# A nanobody against dihydroneopterin aldolase

Our target is 7,8-dihydroneopterin aldolase from Myxococcota, an enzyme of folate biosynthesis. The site combines a helical face, an adjacent strand and the C-terminal tail.

Target sequence: MIDSVFVRGLEFEGNHGYTAAERRGTRRFRVNLTLELPLKAAAASDKIVDTVDYWKVSEIVVTIGTKSTFKLLEALAGSIGAKIQELYPHAQVAIELEKLAPPCPGVPAACGVRIVLPPVTA

Starting nanobody: QVQLQESGGGLVQTGGSLRLSCKASGRTSSLFDIAWSRQAPGKQREFVASILWANGITYYSGSVKGRFTVSRDNAKETVYLQMNDLKPEDSAVYYCAARVWVYSGGTIRVAAYWGRGTQVTVSS

This is the structural model for those sequences.
């Protein structure tokens, strides 16, 4: 599959982290998303119903990121991907999720996860 | 590494209820989610509902939302699909699928495994 719709550099502030103290404060997160699915029909029709609505996808990310609390980045990323696939169950979803300025030794600029969810339906 | 067995299908009248079960065995600690899909004759397989294994968050297709409930029993390693207010349009083979975390080559991937399916028939 070579066709995709993507959202790059989507940021939000959220309350995610392993310890209770970390979860009480907000922190900045960044998400890159790629949804792989055929786009030929949308290219022919010029209709949004035939493609991925990146506005809705971005809204899902921000809503989950700001309204939920997770201990692990994998769980947050997985929940985002699963919610996106509720709308687009035939899409493969690749998610890169970063915690910016994390409370880690060495003070890295970010730490994160990259996961790939296959389509929910064949 | 994960095996799935669906059960609970059958014949039910319109407006009736049915509960499907999906028993997972094997390495359930690596589960990402369990999902239900269905396929009627001559139609593409469609998503029905899913439940994330770690935190129990659920998702539903618009066609079943409000009528179907997915749940799990971790002690029995079983996911249920409670189907209420059934309609003839719900007739299909229902499949459960497990998606599992796979750690290979520095990339975290999720791989899918499918059950054999169980027939649900809703009579008018």
């Amino acid at each position: 599959m070579i066709d995709s719709v993507f959202v790059r550099g989507l940021e939000f502030e959220g309350n995610h982290g392993y310890t209770a103290a970390e979860r009480r404060g907000t922190r900045r997160f960044r998400v890159n998303l790629t949804l792989e699915l055929p786009l030929k029909a949308a290219a022919a029709s010029d209709k949004i119903v035939d493609t991925v609505d990146y506005w809705k996808v971005s809204e899902i990310v921000v809503t989950i990121g700001t309204k939920s609390t997770f201990k692990l980045l994998e769980a947050l990323a997985g929940s985002i991907g699963a919610k996106i696939q509720e709308l687009y169950p035939h899409a493969q979803v690749a998610i890169e999720l970063e915690k910016l300025a994390p409370p880690c030794p060495g003070v890295p600029a970010a730490c994160g996860v990259r996961i790939v969810l296959p389509p929910v339906t064949a | 590494q994960v095996q799935l067995q669906e059960s609970g299908g059958g014949l039910v009248q319109t407006g009736g209820s049915l509960r499907l079960s999906c028993k997972a065995s094997g390495r359930t600690s690596s589960l990402f989610d369990i999902a239900w899909s269905r396929q009627a004759p001559g139609k593409q397989r469609e998503f029905v509902a899913s439940i994330l294994w770690a935190n129990g968050i659920t998702y539903y297709s618009g066609s079943v939302k409000g009528r179907f409930t997915v749940s799990r029993d971790n002690a029995k390693e079983t996911v249920y699909l409670q189907m209420n207010d059934l309609k003839p349009e719900d007739s299909a083979v229902y499949y459960c699928a497990a998606r599992v975390w796979v750690y290979s080559g520095g990339t975290i991937r999720v791989a899918a495994y499918w059950g054999r399916g169980t027939q649900v028939t809703v009579s008018s």

Numbering is sequential along each chain, without antibody conventions. Every structure and every effect on binding here comes from computation, not experiment. We compare each variant with the working design, the best so far; all substitutions are in the nanobody.

## The three binding loops

R109->Y with A112->P, both in CDR3, likely favors complex formation. R109 only grazes target V116, and neither new residue makes a steady contact, so the contacts leave the gain unexplained. We carry both forward.

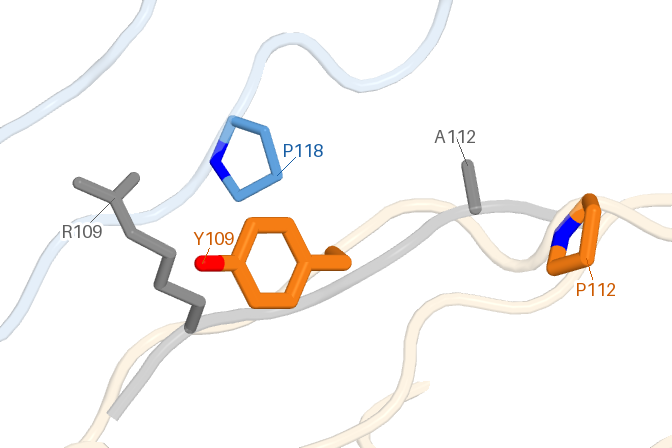
R109->Y and A112->P near target P118, with the old binder laid onto the new pose, old side chains gray, new ones orange and target residues blue. Throughout, dashed lines are the polar contacts of just the one model drawn; the description keeps to bonds found in a majority of the models.

The variant with L52->S and Y59->N in CDR2 behaves as a badly compromised binder in the prediction. Position 52 loses its light touch on target S79 and A82, while position 59 keeps K83 and E86 but loses A82. Smaller, polar side chains may leave the helix poorly covered, despite new packing elsewhere. We keep neither.

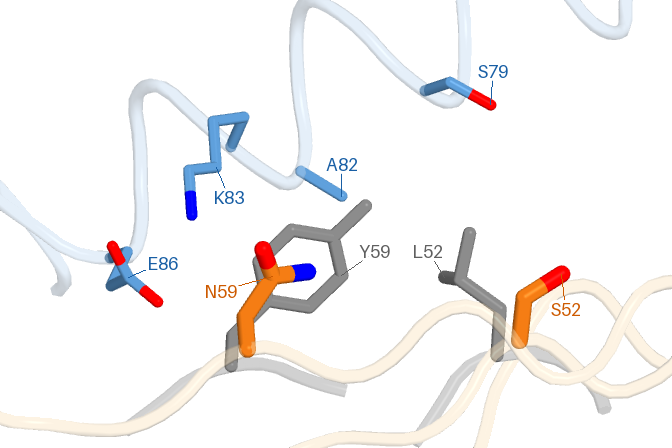
L52->S and Y59->N beside target S79, A82, K83 and E86.

After S30->N and L31->I in CDR1, predicted binding improves. Neither position touches the target steadily, before or after, so any benefit is presumably indirect. Both join the working design.

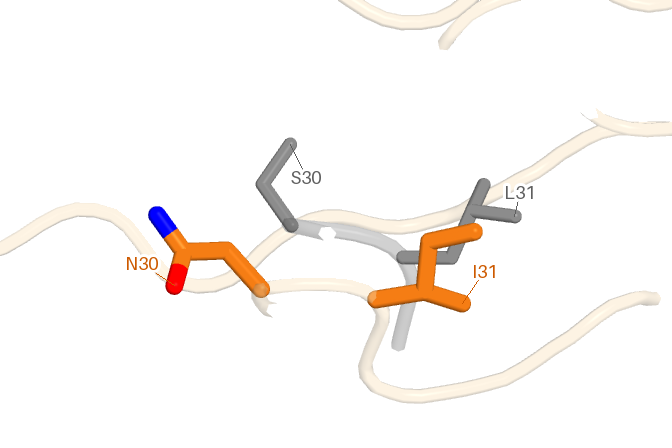
S30->N and L31->I, with no target residue close enough to draw.

F32->H in CDR1 with R99->P in CDR3 likely disfavors complex formation strongly. In the working design, F32 rests against target G78 and L117, and R99 hydrogen-bonds to target Q85 and the backbone of P118. Histidine is more polar than phenylalanine, and proline cannot donate those bonds. The variant finds no reliable placement, and we drop it.

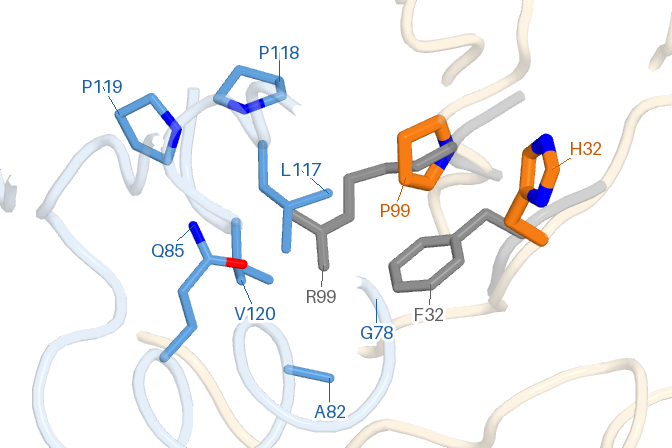
F32->H and R99->P laid onto the earlier pose, near target G78, Q85, L117 and P118.

The variant with I57->L and Y59->N in CDR2 is predicted to be a compromised binder. L57 now brushes target S79, and N59 hydrogen-bonds to K83. Binder N55 and T58 add hydrogen bonds to the helix too, yet position 59 again loses target A82. Perhaps polar contacts cannot replace a broad aromatic ring here. The working design stands.

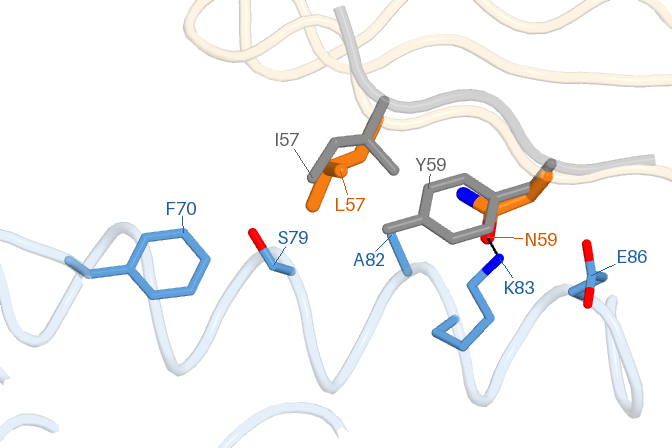
I57->L and Y59->N beside target F70, S79, A82, K83 and E86.

## CDR3 and its neighbors at the strand and tail

With R99->K and Y109->L, predicted binding falls sharply. Y109, which by now lies against target V116, gives up its ring. Lysine keeps the charge at 99 but lacks arginine's forked tip, which may be needed to reach both target Q85 and P118. No dependable pose emerges, so we discard the pair.

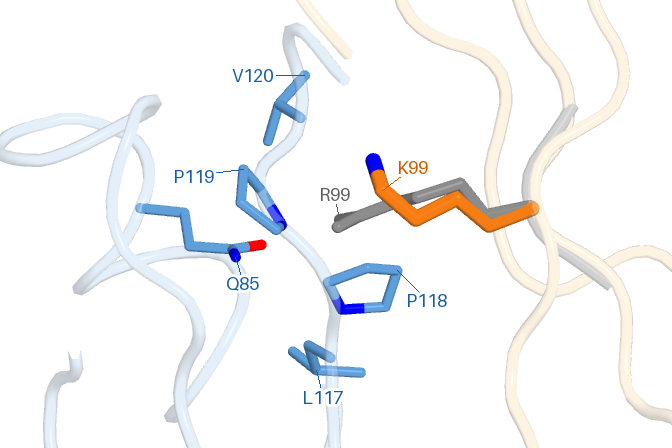
R99->K laid onto the earlier pose, near target Q85, P118 and V120.

F32->V with R99->Y likely hinders complex formation severely. Valine offers less surface to target G78 and L117, and tyrosine's single hydroxyl seems a poor stand-in for arginine's several hydrogen-bond donors. The model cannot place this variant with confidence, and we set it aside.

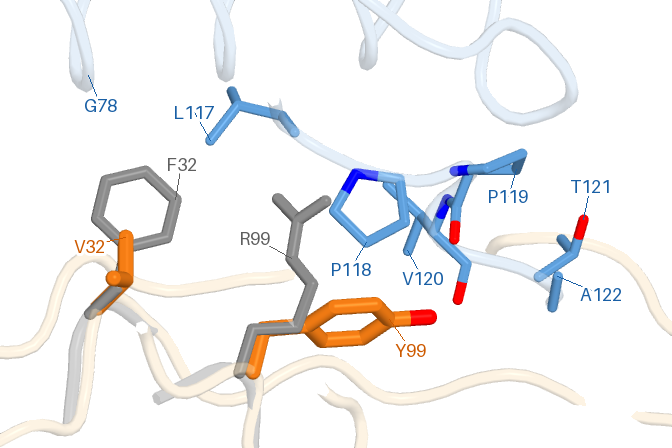
F32->V and R99->Y laid onto the earlier pose, near target G78, L117, P118 and V120.

The variant with N55->G and R99->F behaves computationally as a much poorer binder. N55, in CDR2, only skims target F70, so suspicion falls on phenylalanine, whose ring cannot donate hydrogen bonds to Q85 or P118. The pose is uncertain, and neither substitution stays.

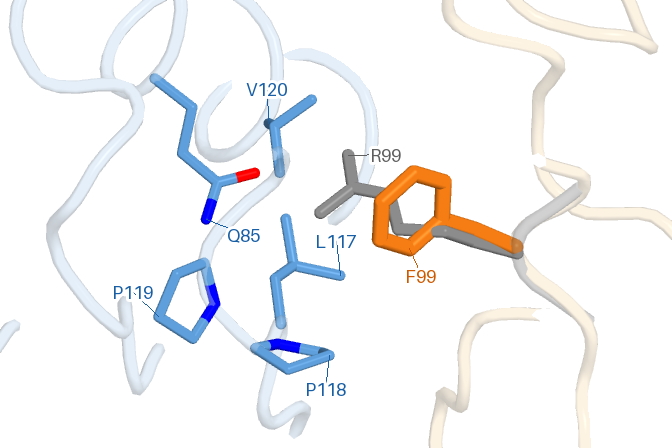
R99->F laid onto the earlier pose, near target Q85, P118 and V120.

After F32->L and D33->Q in CDR1, modelled binding is greatly reduced. Here the pose becomes unreliable even with R99 present. D33 has no steady target contact, which suggests that leucine cannot replace the flat ring over target G78 and L117, although D33 could help shape the loop. We keep neither.

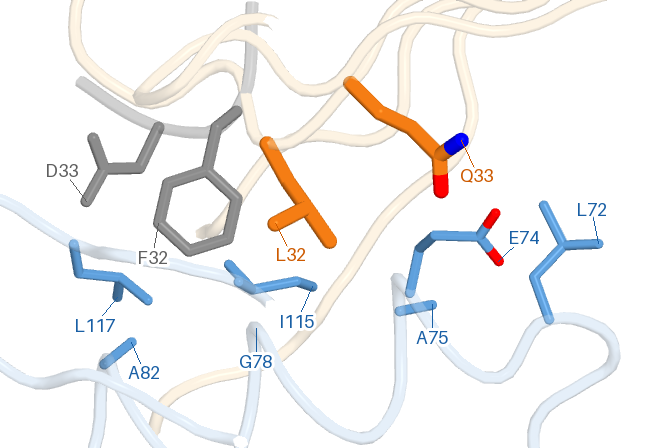
F32->L and D33->Q near target E74, G78, I115 and L117.

F32->V with W101->R likely works heavily against complex formation. V32 still meets target G78 but loses L117, and position 101 in CDR3 leaves target I115 for E74. Arginine beside glutamate sounds attractive, but it probably cannot repay the hydrophobic packing of two rings. We reject the pair.

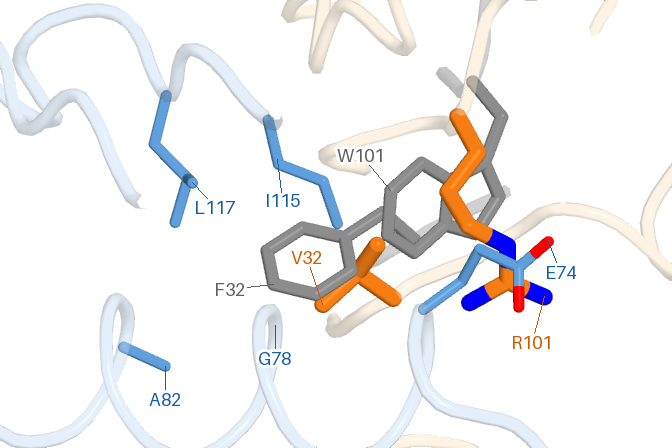
F32->V and W101->R beside target E74, G78, I115 and L117.

The variant with Y59->S and R99->L is expected to be a far weaker binder. Serine has little bulk to lay along target A82, K83 and E86, and leucine has no polar tip for Q85 or P118. Either could explain the lack of a trustworthy pose. The working design is unchanged.

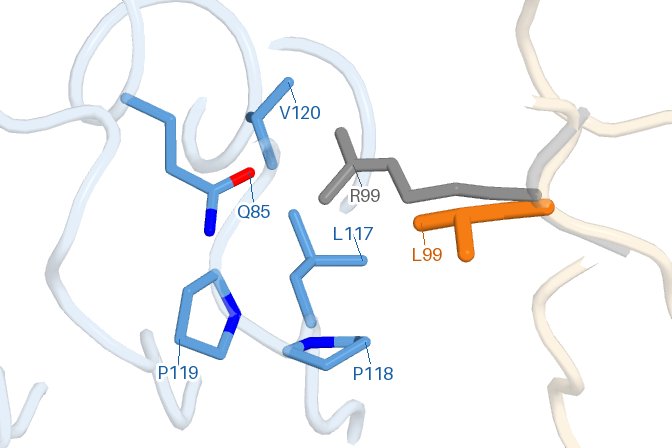
R99->L laid onto the earlier pose, near target Q85, L117 and P118.

With I108->L and A111->T in CDR3, computed binding improves. Like the isoleucine, L108 packs against target E74 and I115 and pairs its backbone with R114 and V116. Position 111 still has no steady contact. Nearby, though, binder W101 gains target L117 and binder T107 gains target V116, so the loop may sit more snugly along the strand. We adopt both, without knowing which is responsible.

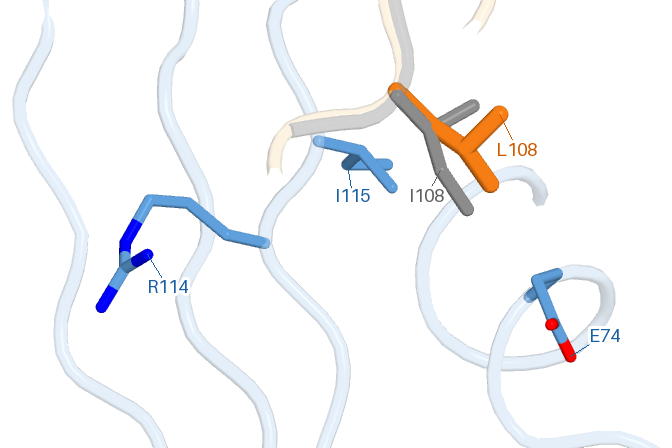
I108->L beside target E74, R114 and I115.

R99->S with G106->R likely disfavors complex formation by a wide margin. R99 now also packs against target V120, and serine is probably too short to bridge Q85 and the tail. Position 106, at the fringe of target R114, acquires a like charge that may repel it. No convincing pose results, and we drop both.

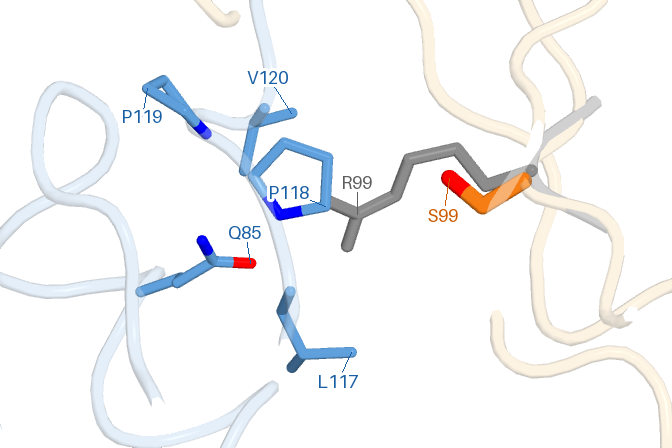
R99->S laid onto the earlier pose, near target Q85, P118 and V120.

The variant with R99->I and L108->I behaves as a severely compromised binder in the model. Its placement is unresolved. Earlier designs pair with the target strand while carrying I108, so the likelier cause is isoleucine at 99, which cannot supply the hydrogen bonds to target Q85 and P118. We retain R99 and L108.

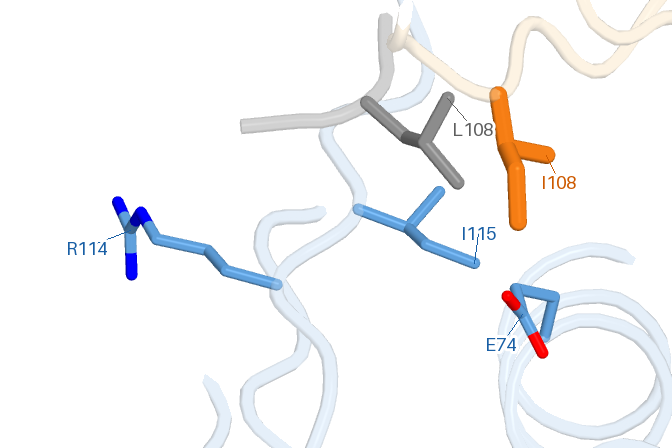
L108->I beside target E74, R114 and I115.

## The edges of the interface and the helical face

After N55->D and P112->L, predicted binding drops steeply. D55 still skims target F70 but no longer S79, while L112 trades proline's faint touch on target A122 for packing on P118. Binder R99 shifts its packing from target V120 to P118, and binder W101 and T107 lose target L117 and V116, respectively. CDR3 may be settling differently without its proline, though the new charge at 55 could also matter. Neither stays.

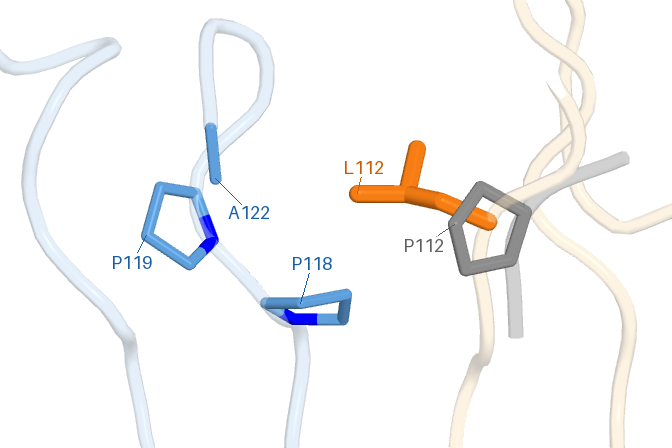
P112->L beside target P118, P119 and A122.

A35->T in CDR1 with R99->S likely impairs complex formation greatly. A35 just reaches target V120, where threonine adds bulk, and serine again removes the long side chain linking target Q85 to P118. With no credible pose, we learn little about threonine itself and discard both.

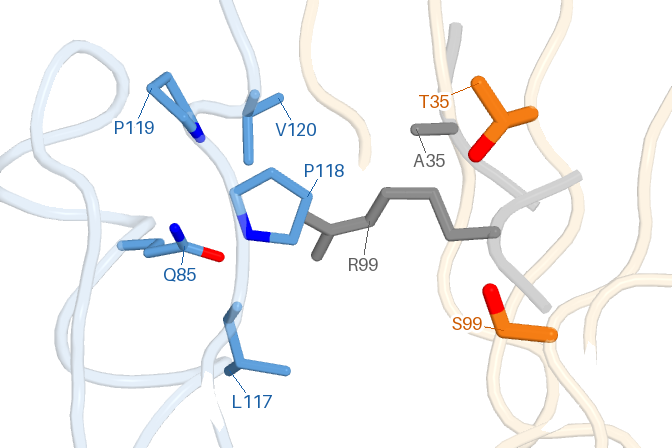
A35->T and R99->S laid onto the earlier pose, near target Q85, P118 and V120.

The variant with Y59->W and R99->S is predicted to be a much weaker binder. Tryptophan keeps a ring available for target A82, K83 and E86, but the model finds no secure placement. Since every variant lacking R99 shares that result, we cannot judge tryptophan separately. We keep the working design.

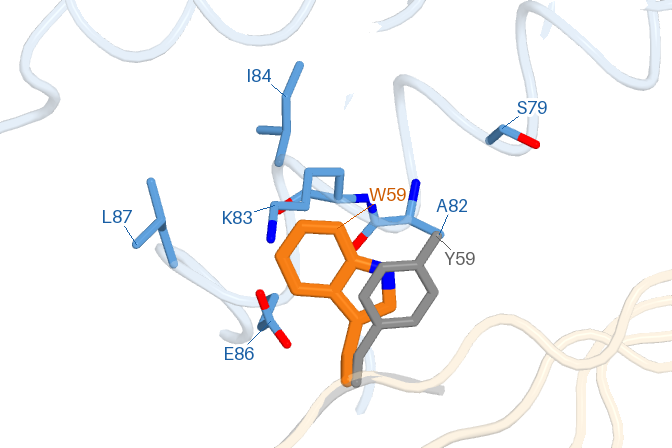
Y59->W laid onto the earlier pose, near target A82, K83 and E86.

## The whole interface

The best design carries S30->N, L31->I, I108->L, R109->Y, A111->T and A112->P. It is predicted to bind far better than the starting nanobody, with a confidently modelled interface.

Final nanobody: QVQLQESGGGLVQTGGSLRLSCKASGRTSNIFDIAWSRQAPGKQREFVASILWANGITYYSGSVKGRFTVSRDNAKETVYLQMNDLKPEDSAVYYCAARVWVYSGGTLYVTPYWGRGTQVTVSS

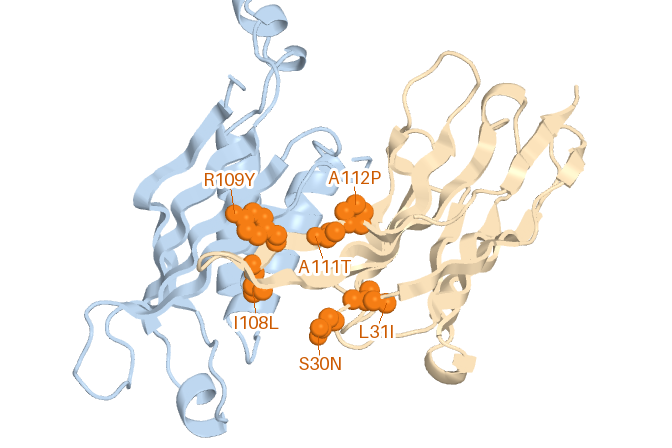
The final complex, with the target pale blue, the binder pale orange and side chains that differ from the start as orange spheres.

So what does this target want? Substitutions come in pairs, so our reading of each position is an inference. Most consistently, the predictions favor arginine at binder position 99, hydrogen-bonding to target Q85 and the P118 backbone while packing against V120.

They also favor aromatic rings: binder F32 over target G78 and L117, W101 on I115 and L117, and Y59 along A82, K83 and E86. Binder L108 and V110 pair their backbones with the target strand and lay hydrophobic side chains on it, helped by T107 and Y109. The framework contributes too, with binder F47 on target P89 and V120, the Y60 backbone bonded to E86, and R45 and W114 against the end of the tail.

The predictions argue against replacing R99, even with lysine, and against trading those rings for smaller or more polar side chains. They favor keeping P112 and making modest changes around the main contacts, in CDR1 and along CDR3.